# Editing a minibinder against a lipase/acylhydrolase

The target is a lipase/acylhydrolase family protein from the PVC group: MKHLLPLLLACLSSAQVAAADPEPSPAAFAPKVRILFQGDSITDMARGRGTDPNHVLGHSYVFLIAAKYGAAFPELDLDFVNRGVGGSTVLDLEKRWQKDALDLKPDLLSILIGVNDNKSGSIAQYEKTYDKLVTDAKAANPKLKLVLGEPFGLPVGPRKESWAEWNDGLTKRREVVVKLAKAHGAALVKYQRAFDEAAKRAPAEYWIWDGVHPTYRGHQVMADEWVRTVREFWPAPKK

The starting design is a 73-residue minibinder: DDLDEDEVEAQENYLEELLESAFWFAKKEKNPFKAESILDFIAELIEQLGKLNPELAEEFEKAYKEVVKKLKR

Predicted starting complex, target first:
Amino acid sequence: MKHLLPLLLACLSSAQVAAADPEPSPAAFAPKVRILFQGDSITDMARGRGTDPNHVLGHSYVFLIAAKYGAAFPELDLDFVNRGVGGSTVLDLEKRWQKDALDLKPDLLSILIGVNDNKSGSIAQYEKTYDKLVTDAKAANPKLKLVLGEPFGLPVGPRKESWAEWNDGLTKRREVVVKLAKAHGAALVKYQRAFDEAAKRAPAEYWIWDGVHPTYRGHQVMADEWVRTVREFWPAPKK
Amino acid sequence: DDLDEDEVEAQENYLEELLESAFWFAKKEKNPFKAESILDFIAELIEQLGKLNPELAEEFEKAYKEVVKKLKR
């Protein structure tokens, strides 16, 4: 076209886009803080159970968060630990809570659980057991920082079948998580809202493979929302 | 070797869920290269499940053979 000025302005705008300054670390982080992730298959994501340091975080939002903060703040030497186990309900977490949460002595505990509870069991039992897990963790460390994530889904693949009923159960469990986050002073990661927003940019299956398990792109959506949540709930101190 | 005893039942449920999802996609996939990839994934999941629950894995093995048979015609 004969109008070079818009192209020149676009080029100048691109050239003037500054690289973002490194964001300071959240106030939740300090040297050698242990950040423990607990949950089910969405957290597990084929994490190694042995001592191989290259695989212990899995191919998950946990890995993406750990990579981001580990690269950004090497001076903090943050200790990211993943103890997600595929298929877990809150009752499964309870069975291993001592060895896989309390004994690990986390400074920050991030929990994402509920999608497997949605296959059976009552909302009341989910709330009671989840509340006990959090209460016990706080009793073991009164300074514990807590991050609770919403269980989530999208109507993809098998979940399209009977989606209304499935989503009703997830919604009720999200309401429990909101309630517990408020009761325990925990940060709340609104994963469902994050996926609803992502689905405006691409079809739902781009983000969540079978309506339950995110794709690697969906794991990035989760990591970004977790990072935003923690930064907002524990804002960085001034340098 | 990778699982503690208290993780086995949850992991069996997880593998079953993945298998059900993978079979759902395999039955609907029209692209033969993608269908073959999904079938390979199913076979890997069945192998893993067999280490934990051989009887359930055999049930999925039978279903796997039926899908392969239909694709070969």
């Amino acid at each position: 076209m004969k109008h070079l000025l818009p192209l020149l302005l676009a080029c100048l705008s691109s050239a003037q886009v500054a690289a973002a300054d490194p964001e300071p670390s959240p106030a939740a982080f300090a040297p050698k803080v242990r950040i423990l992730f607990q949950g089910d298959s969405i957290t597990d994501m084929a994490r190694g159970r042995g001592t191989d340091p290259n695989h212990v975080l899995g191919h998950s939002y946990v890995f993406l968060i750990a990579a981001k903060y580990g690269a950004a703040f090497p001076e903090l030497d943050l200790d990211f630990v993943n103890r997600g186990v595929g298929g877990s309900t809150v009752l499964d977490l309870e069975k291993r809570w001592q060895k896989d949460a309390l004994d690990l002595k986390p400074d920050l505990l991030s929990i994402l659980i509920g999608v497997n509870d949605n296959k059976s069991g009552s909302i009341a039992q989910y709330e009671k057991t989840y509340d006990k897990l959090v209460t016990d963790a706080k009793a073991a460390n009164p300074k514990l920082k807590l991050v609770l994530g919403e269980p989530f889904g999208l109507p993809v693949g098998p979940r399209k079948e009977s989606w209304a009923e499935w989503n009703d159960g997830l919604t009720k469990r999200r309401e429990v998580v909101v309630k517990l986050a408020k009761a325990h002073g925990a940060a709340l990661v609104k994963y469902q809202r994050a996926f609803d927003e992502a689905a405006k940019r691409a079809p739902a299956e781009y983000w969540i493979w079978d309506g339950v398990h995110p794709t690697y792109r969906g794991h990035q959506v989760m990591a970004d929302e977790w990072v935003r949540t923690v930064r907002e709930f524990w804002p960085a101190p001034k340098k | 070797d990778d699982l503690d005893e208290d993780e086995v039942e949850a992991q069996e449920n997880y593998l079953e869920e993945l298998l059900e999802s993978a079979f759902w996609f395999a039955k609907k996939e029209k692209n033969p290269f993608k269908a073959e990839s999904i079938l390979d994934f199913i076979a890997e999941l069945i192998e893993q499940l067999g280490k934990l629950n051989p009887e359930l894995a055999e049930e999925f093995e039978k279903a796997y053979k039926e899908v392969v048979k239909k694709l070969k015609r």

The target site includes a basic region (R47, R49, K99), a V85–G86–G87 loop, and a surface where P158 and W209 lie among K119, R159, E161 and D210. The binder meets it mainly through helix 1. All structures and binding effects here are computed predictions, not measurements. Each variant is made from, and compared with, the working design, the best one so far.

## 1. Y14V+E17K

In binder helix 1, Y14 rests against target S41, G86 and H213, and E17 forms a salt bridge with target K119. Predicted affinity falls sharply. The variant cannot be placed reliably, plausibly because valine lacks the ring's reach and lysine repels target K119.

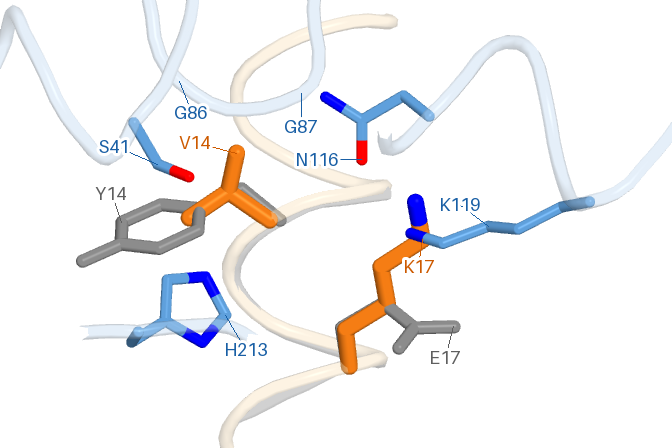
Y14V+E17K laid onto the earlier pose near target S41, G86, K119 and H213, with old side chains gray, new ones orange and target residues blue. Each close-up shows one of several predicted models, with close polar atoms joined by dashes; a bond that most other predictions lack is treated as absent in the text.

## 2. D2E+E17D

D2, in the binder's opening loop, grazes target R49, while E17 pairs with target K119. The variant is predicted to bind better and becomes the working design. Both contacts persist, although D17 lies near the like-charged target D210. The contacts do not explain the gain.

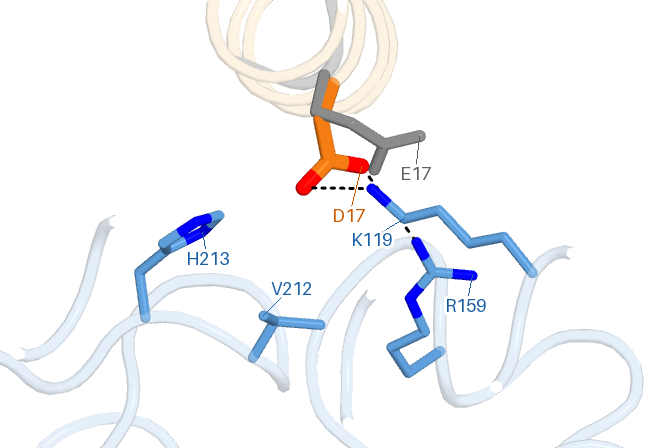
E17D with target K119, R159 and H213.

## 3. Q11N+W24Q

In helix 1, Q11 shares a backbone hydrogen bond with target G86; W24 covers target G157, P158 and E161, hydrogen-bonding to the last. The pair is predicted to be severely damaging. No dependable pose emerges. Losing the broad indole surface is a likely cause, though Q11N may contribute.

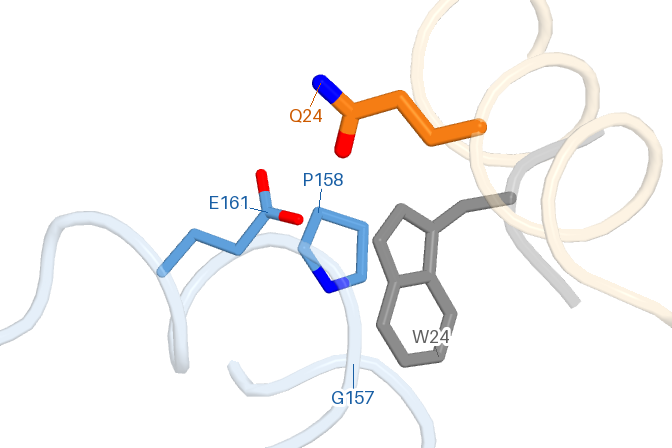
W24Q with target G157, P158 and E161.

## 4. E2Q+L3E

Binder loop residues E2 and L3 both brush target R49. These edits are computed to be unfavorable. Q2 has no lasting contact, and E3 lies against target K99, which loses its salt bridges to binder D4 and D6. The loop appears to rearrange at their expense.

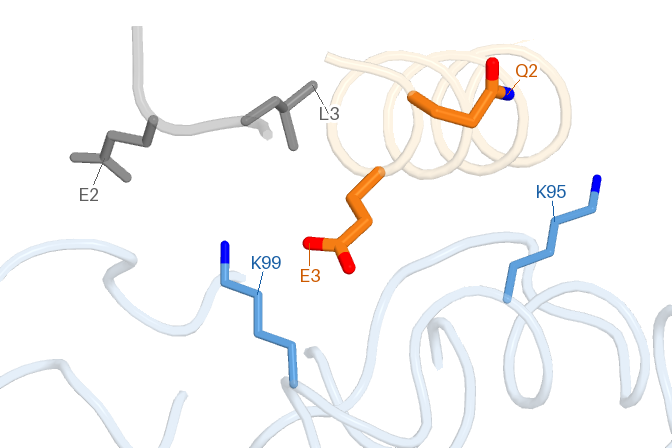
E2Q+L3E near target K95 and K99, with the old binder laid onto the new pose.

## 5. A10G+A22V

In helix 1, A10 sits against target G87, and A22 just reaches target W209. Predicted affinity falls. G10 only skims the target loop, while target W209 gains binder V22 and L18 as partners but loses F41. Glycine may sacrifice both contact and helix stability.

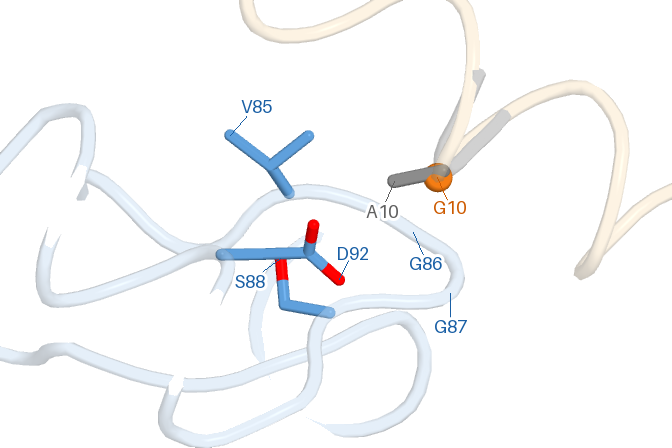
A10G with target G86, G87 and S88.

## 6. E2W+A10Y

Binder E2 lightly touches target R49, and A10 meets target G87. The variant is predicted to bind far worse. W2 finds no stable partner and Y10 contacts target V85. Binder D6 loses its bridge to target K99, and Q11 its bond to target G86, suggesting that tyrosine is too bulky here.

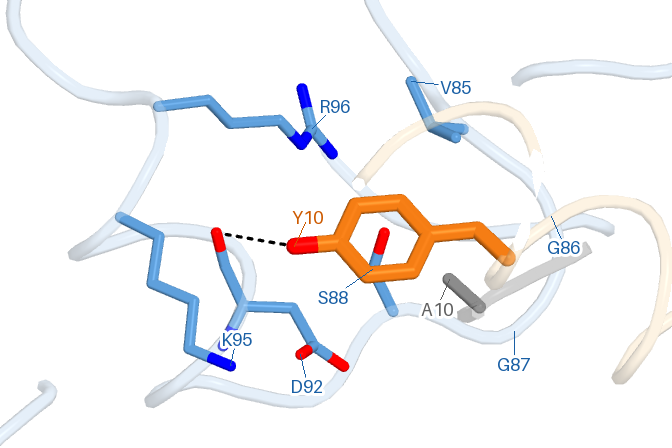
A10Y with target V85, G86 and G87.

## 7. A10S+S21D

Binder A10 contacts target G87; S21, further along helix 1, lies against target W209 and D210 and hydrogen-bonds to the latter. Predicted affinity rises, and both edits are carried forward.

S10 adds a hydrogen bond to the backbone of target G86. D21 gains contact with target P158 and a salt bridge to target R159, which may outweigh repulsion from D210 nearby. Binder L18 also reaches target W209. Either edit could supply the benefit.

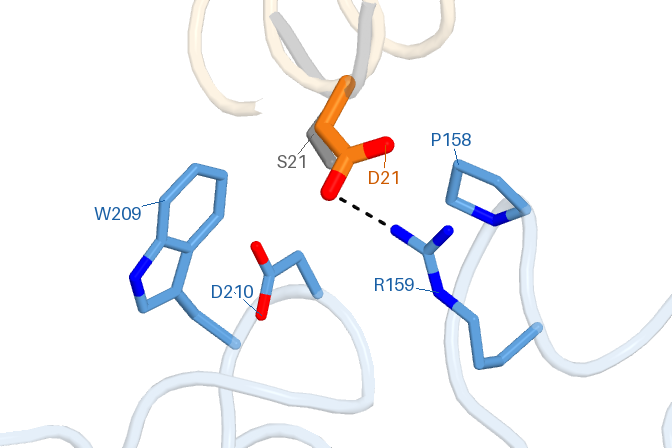
S21D with target P158, R159, W209 and D210.

## 8. L3D+D21T

Binder L3 grazes target R49, and D21 bridges to target R159. The edits are predicted to impair binding greatly. T21 keeps its packing but not the salt bridge, while D3 replaces binder D4 and D6 as the partner of target K99. Lost charge pairing at both ends probably matters.

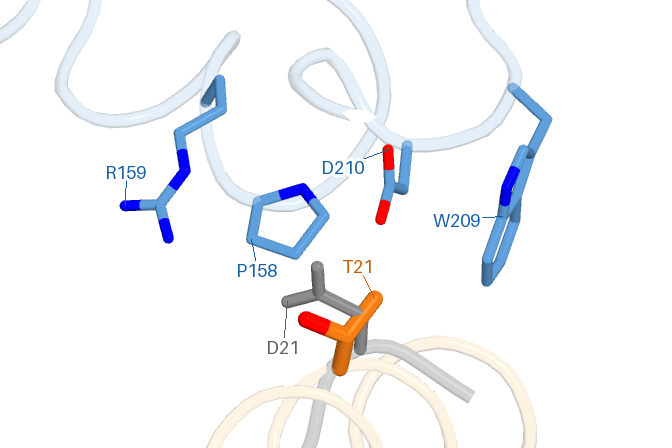
D21T with target P158, R159, W209 and D210.

## 9. D6T+D21P

The helix 1 acids D6 and D21 pair with target K99 and R159, respectively. Predicted affinity falls steeply. Both bridges vanish, binder L18 leaves target W209, and F25 leaves target P158 and D210. Proline, lacking a backbone hydrogen-bond donor, may also distort the helix here.

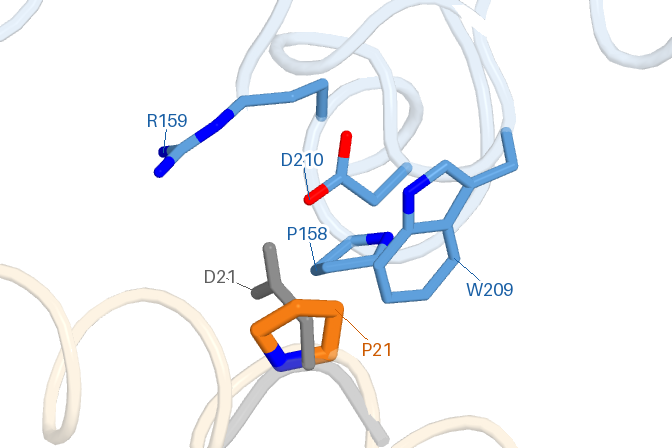
D21P with target P158, R159, W209 and D210.

## 10. D21P+F41Y

Binder D21 pairs with target R159, and F41, in helix 2, leans on target W209. This combination is computed to be highly unfavorable. Y41 scarcely reaches its partner, the bridge is lost, and binder F25 again leaves target P158 and D210. The repeated pattern implicates proline without isolating it.

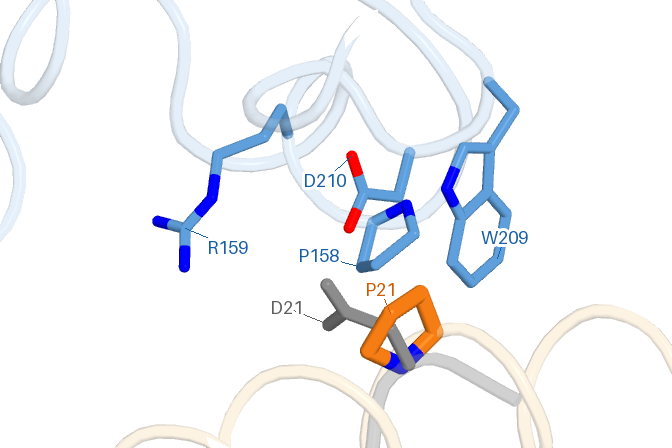
D21P beside target P158, R159, W209 and D210.

## 11. D17N+L52V

Binder D17 bridges to target K119; L52, in helix 2, has no regular target contact. The variant is predicted to bind worse. V52 stays uninvolved, and N17 touches the lysine without pairing charges. Packing on target W209 and H213 also thins. A new bridge from binder K28 to target E161 apparently cannot compensate.

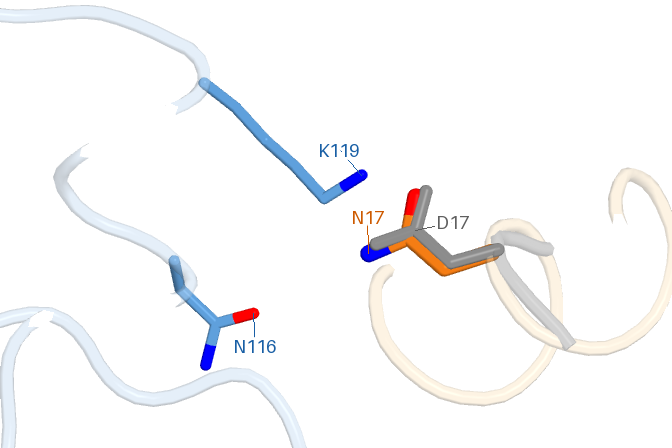
D17N with target N116 and K119.

## 12. D1F+F25L

The binder's terminal D1 contacts target G48 and hydrogen-bonds to the backbone of R49 and G50. F25, in helix 1, spans target G157, P158, W209 and D210. The edits are predicted to be damaging. F1 disengages and L25 retains only target W209, so lost hydrogen bonds and reduced coverage may both count.

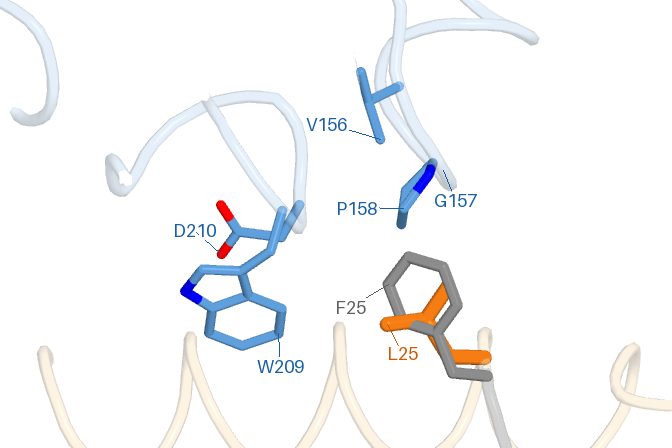
F25L with target G157, P158, W209 and D210.

## 13. L3N+E7V

Binder L3 brushes target R49. E7, in helix 1, bridges target R47 and R49 and touches V85, close to acidic D100. Predicted affinity falls. N3 has no persistent partner, and V7 only grazes target V85. Losing both arginine bridges is a likely cause, though links to target K99 and G86 also break, from binder D6 and Q11.

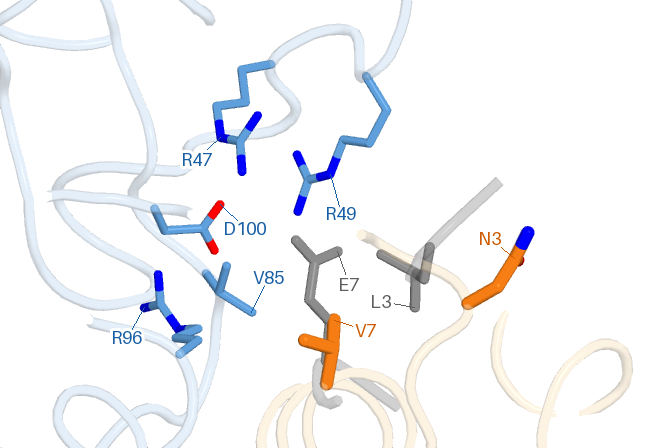
L3N+E7V with target R47, R49, V85 and D100.

## 14. W24Y+F41E

Binder W24 covers target G157, P158 and E161, while F41 meets target W209. The result is computed to be unfavorable. Y24 preserves the tryptophan's contacts, including its hydrogen bond, but E41 leaves the interface and binder L18 and D21 lose some packing. This points tentatively to F41E.

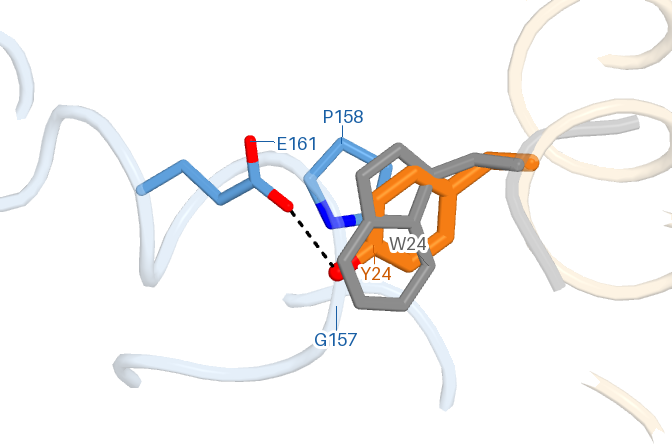
W24Y with target G157, P158 and E161.

## 15. E7L+D21Q

Binder E7 pairs with target R47 and R49, and D21 with target R159. The variant is predicted to bind much worse. Its placement is uncertain, probably because neutral side chains remove charged anchors at two distant points.

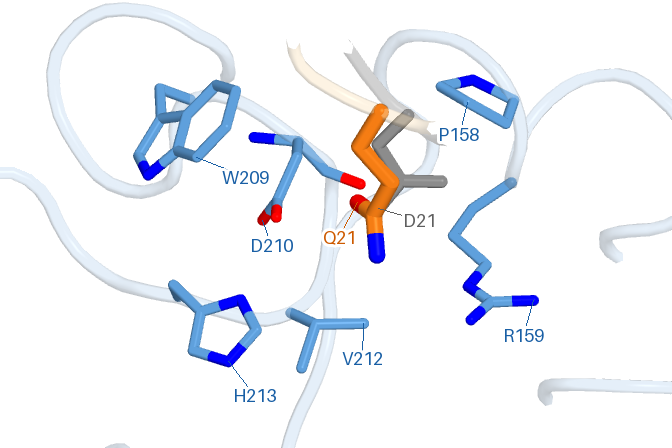
D21Q with target P158, R159, W209 and D210.

## 16. E9P+Q11M

E9, early in helix 1, has no consistent target contact, and Q11 bonds through its backbone to target G86. The pair is predicted to be advantageous and joins the working design.

M11 keeps that bond and adds packing against target V85 and G86, while binder L3 settles against target R49. Methionine's flexible nonpolar chain plausibly suits the valine. P9 stays off the interface, but an effect on helix shape cannot be excluded.

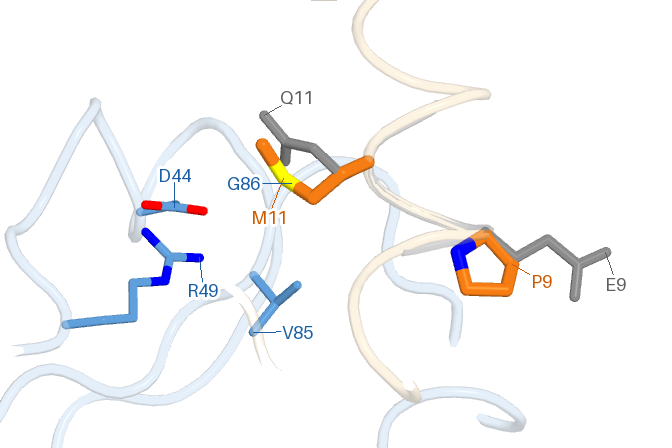
E9P+Q11M with target R49, V85 and G86.

## 17. E7Q+S10D

Binder E7 bridges target R47 and R49, and S10 hydrogen-bonds to target G86. Predicted affinity falls markedly. Q7 trades both bridges for a hydrogen bond to target R49. D10 bonds to target S88 but approaches acidic target D92, so repulsion may compound the lost attraction.

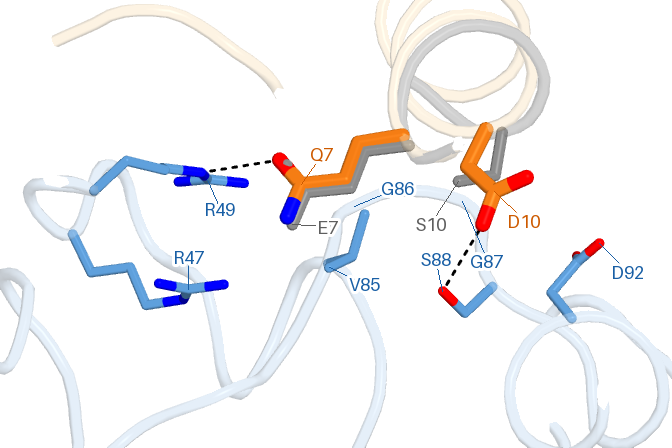
E7Q+S10D with target R47, R49, S88 and D92.

## What the target favors

The best design carries D2E+E9P+A10S+Q11M+E17D+S21D and is predicted to bind far better than the start, with a confidently modelled interface.

Final sequence: DELDEDEVPSMENYLEDLLEDAFWFAKKEKNPFKAESILDFIAELIEQLGKLNPELAEEFEKAYKEVVKKLKR

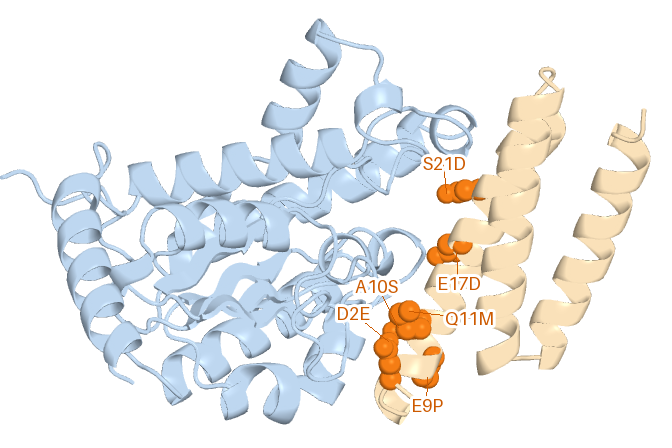
The final complex, with the target pale blue, the binder pale orange and side chains that differ from the start as orange spheres.

Because the edits come in pairs, preferences at single positions are inferences. The predictions favor binder acids facing the target's basic residues: D4 and D6 for K99, E7 for R47 and R49, D17 for K119, and D21 for R159. At the target's V85–G87 loop, they favor a small hydrogen-bond donor at binder position 10, methionine at 11 and tyrosine at 14. Around target P158 and W209, they favor aromatic rings at binder positions 24, 25 and 41, supported by L18.

They weigh against neutralizing those interface acids, making binder position 3 polar, shrinking the aromatic side chains, and placing glycine, a bulky ring or an acid at 10 or proline at 21.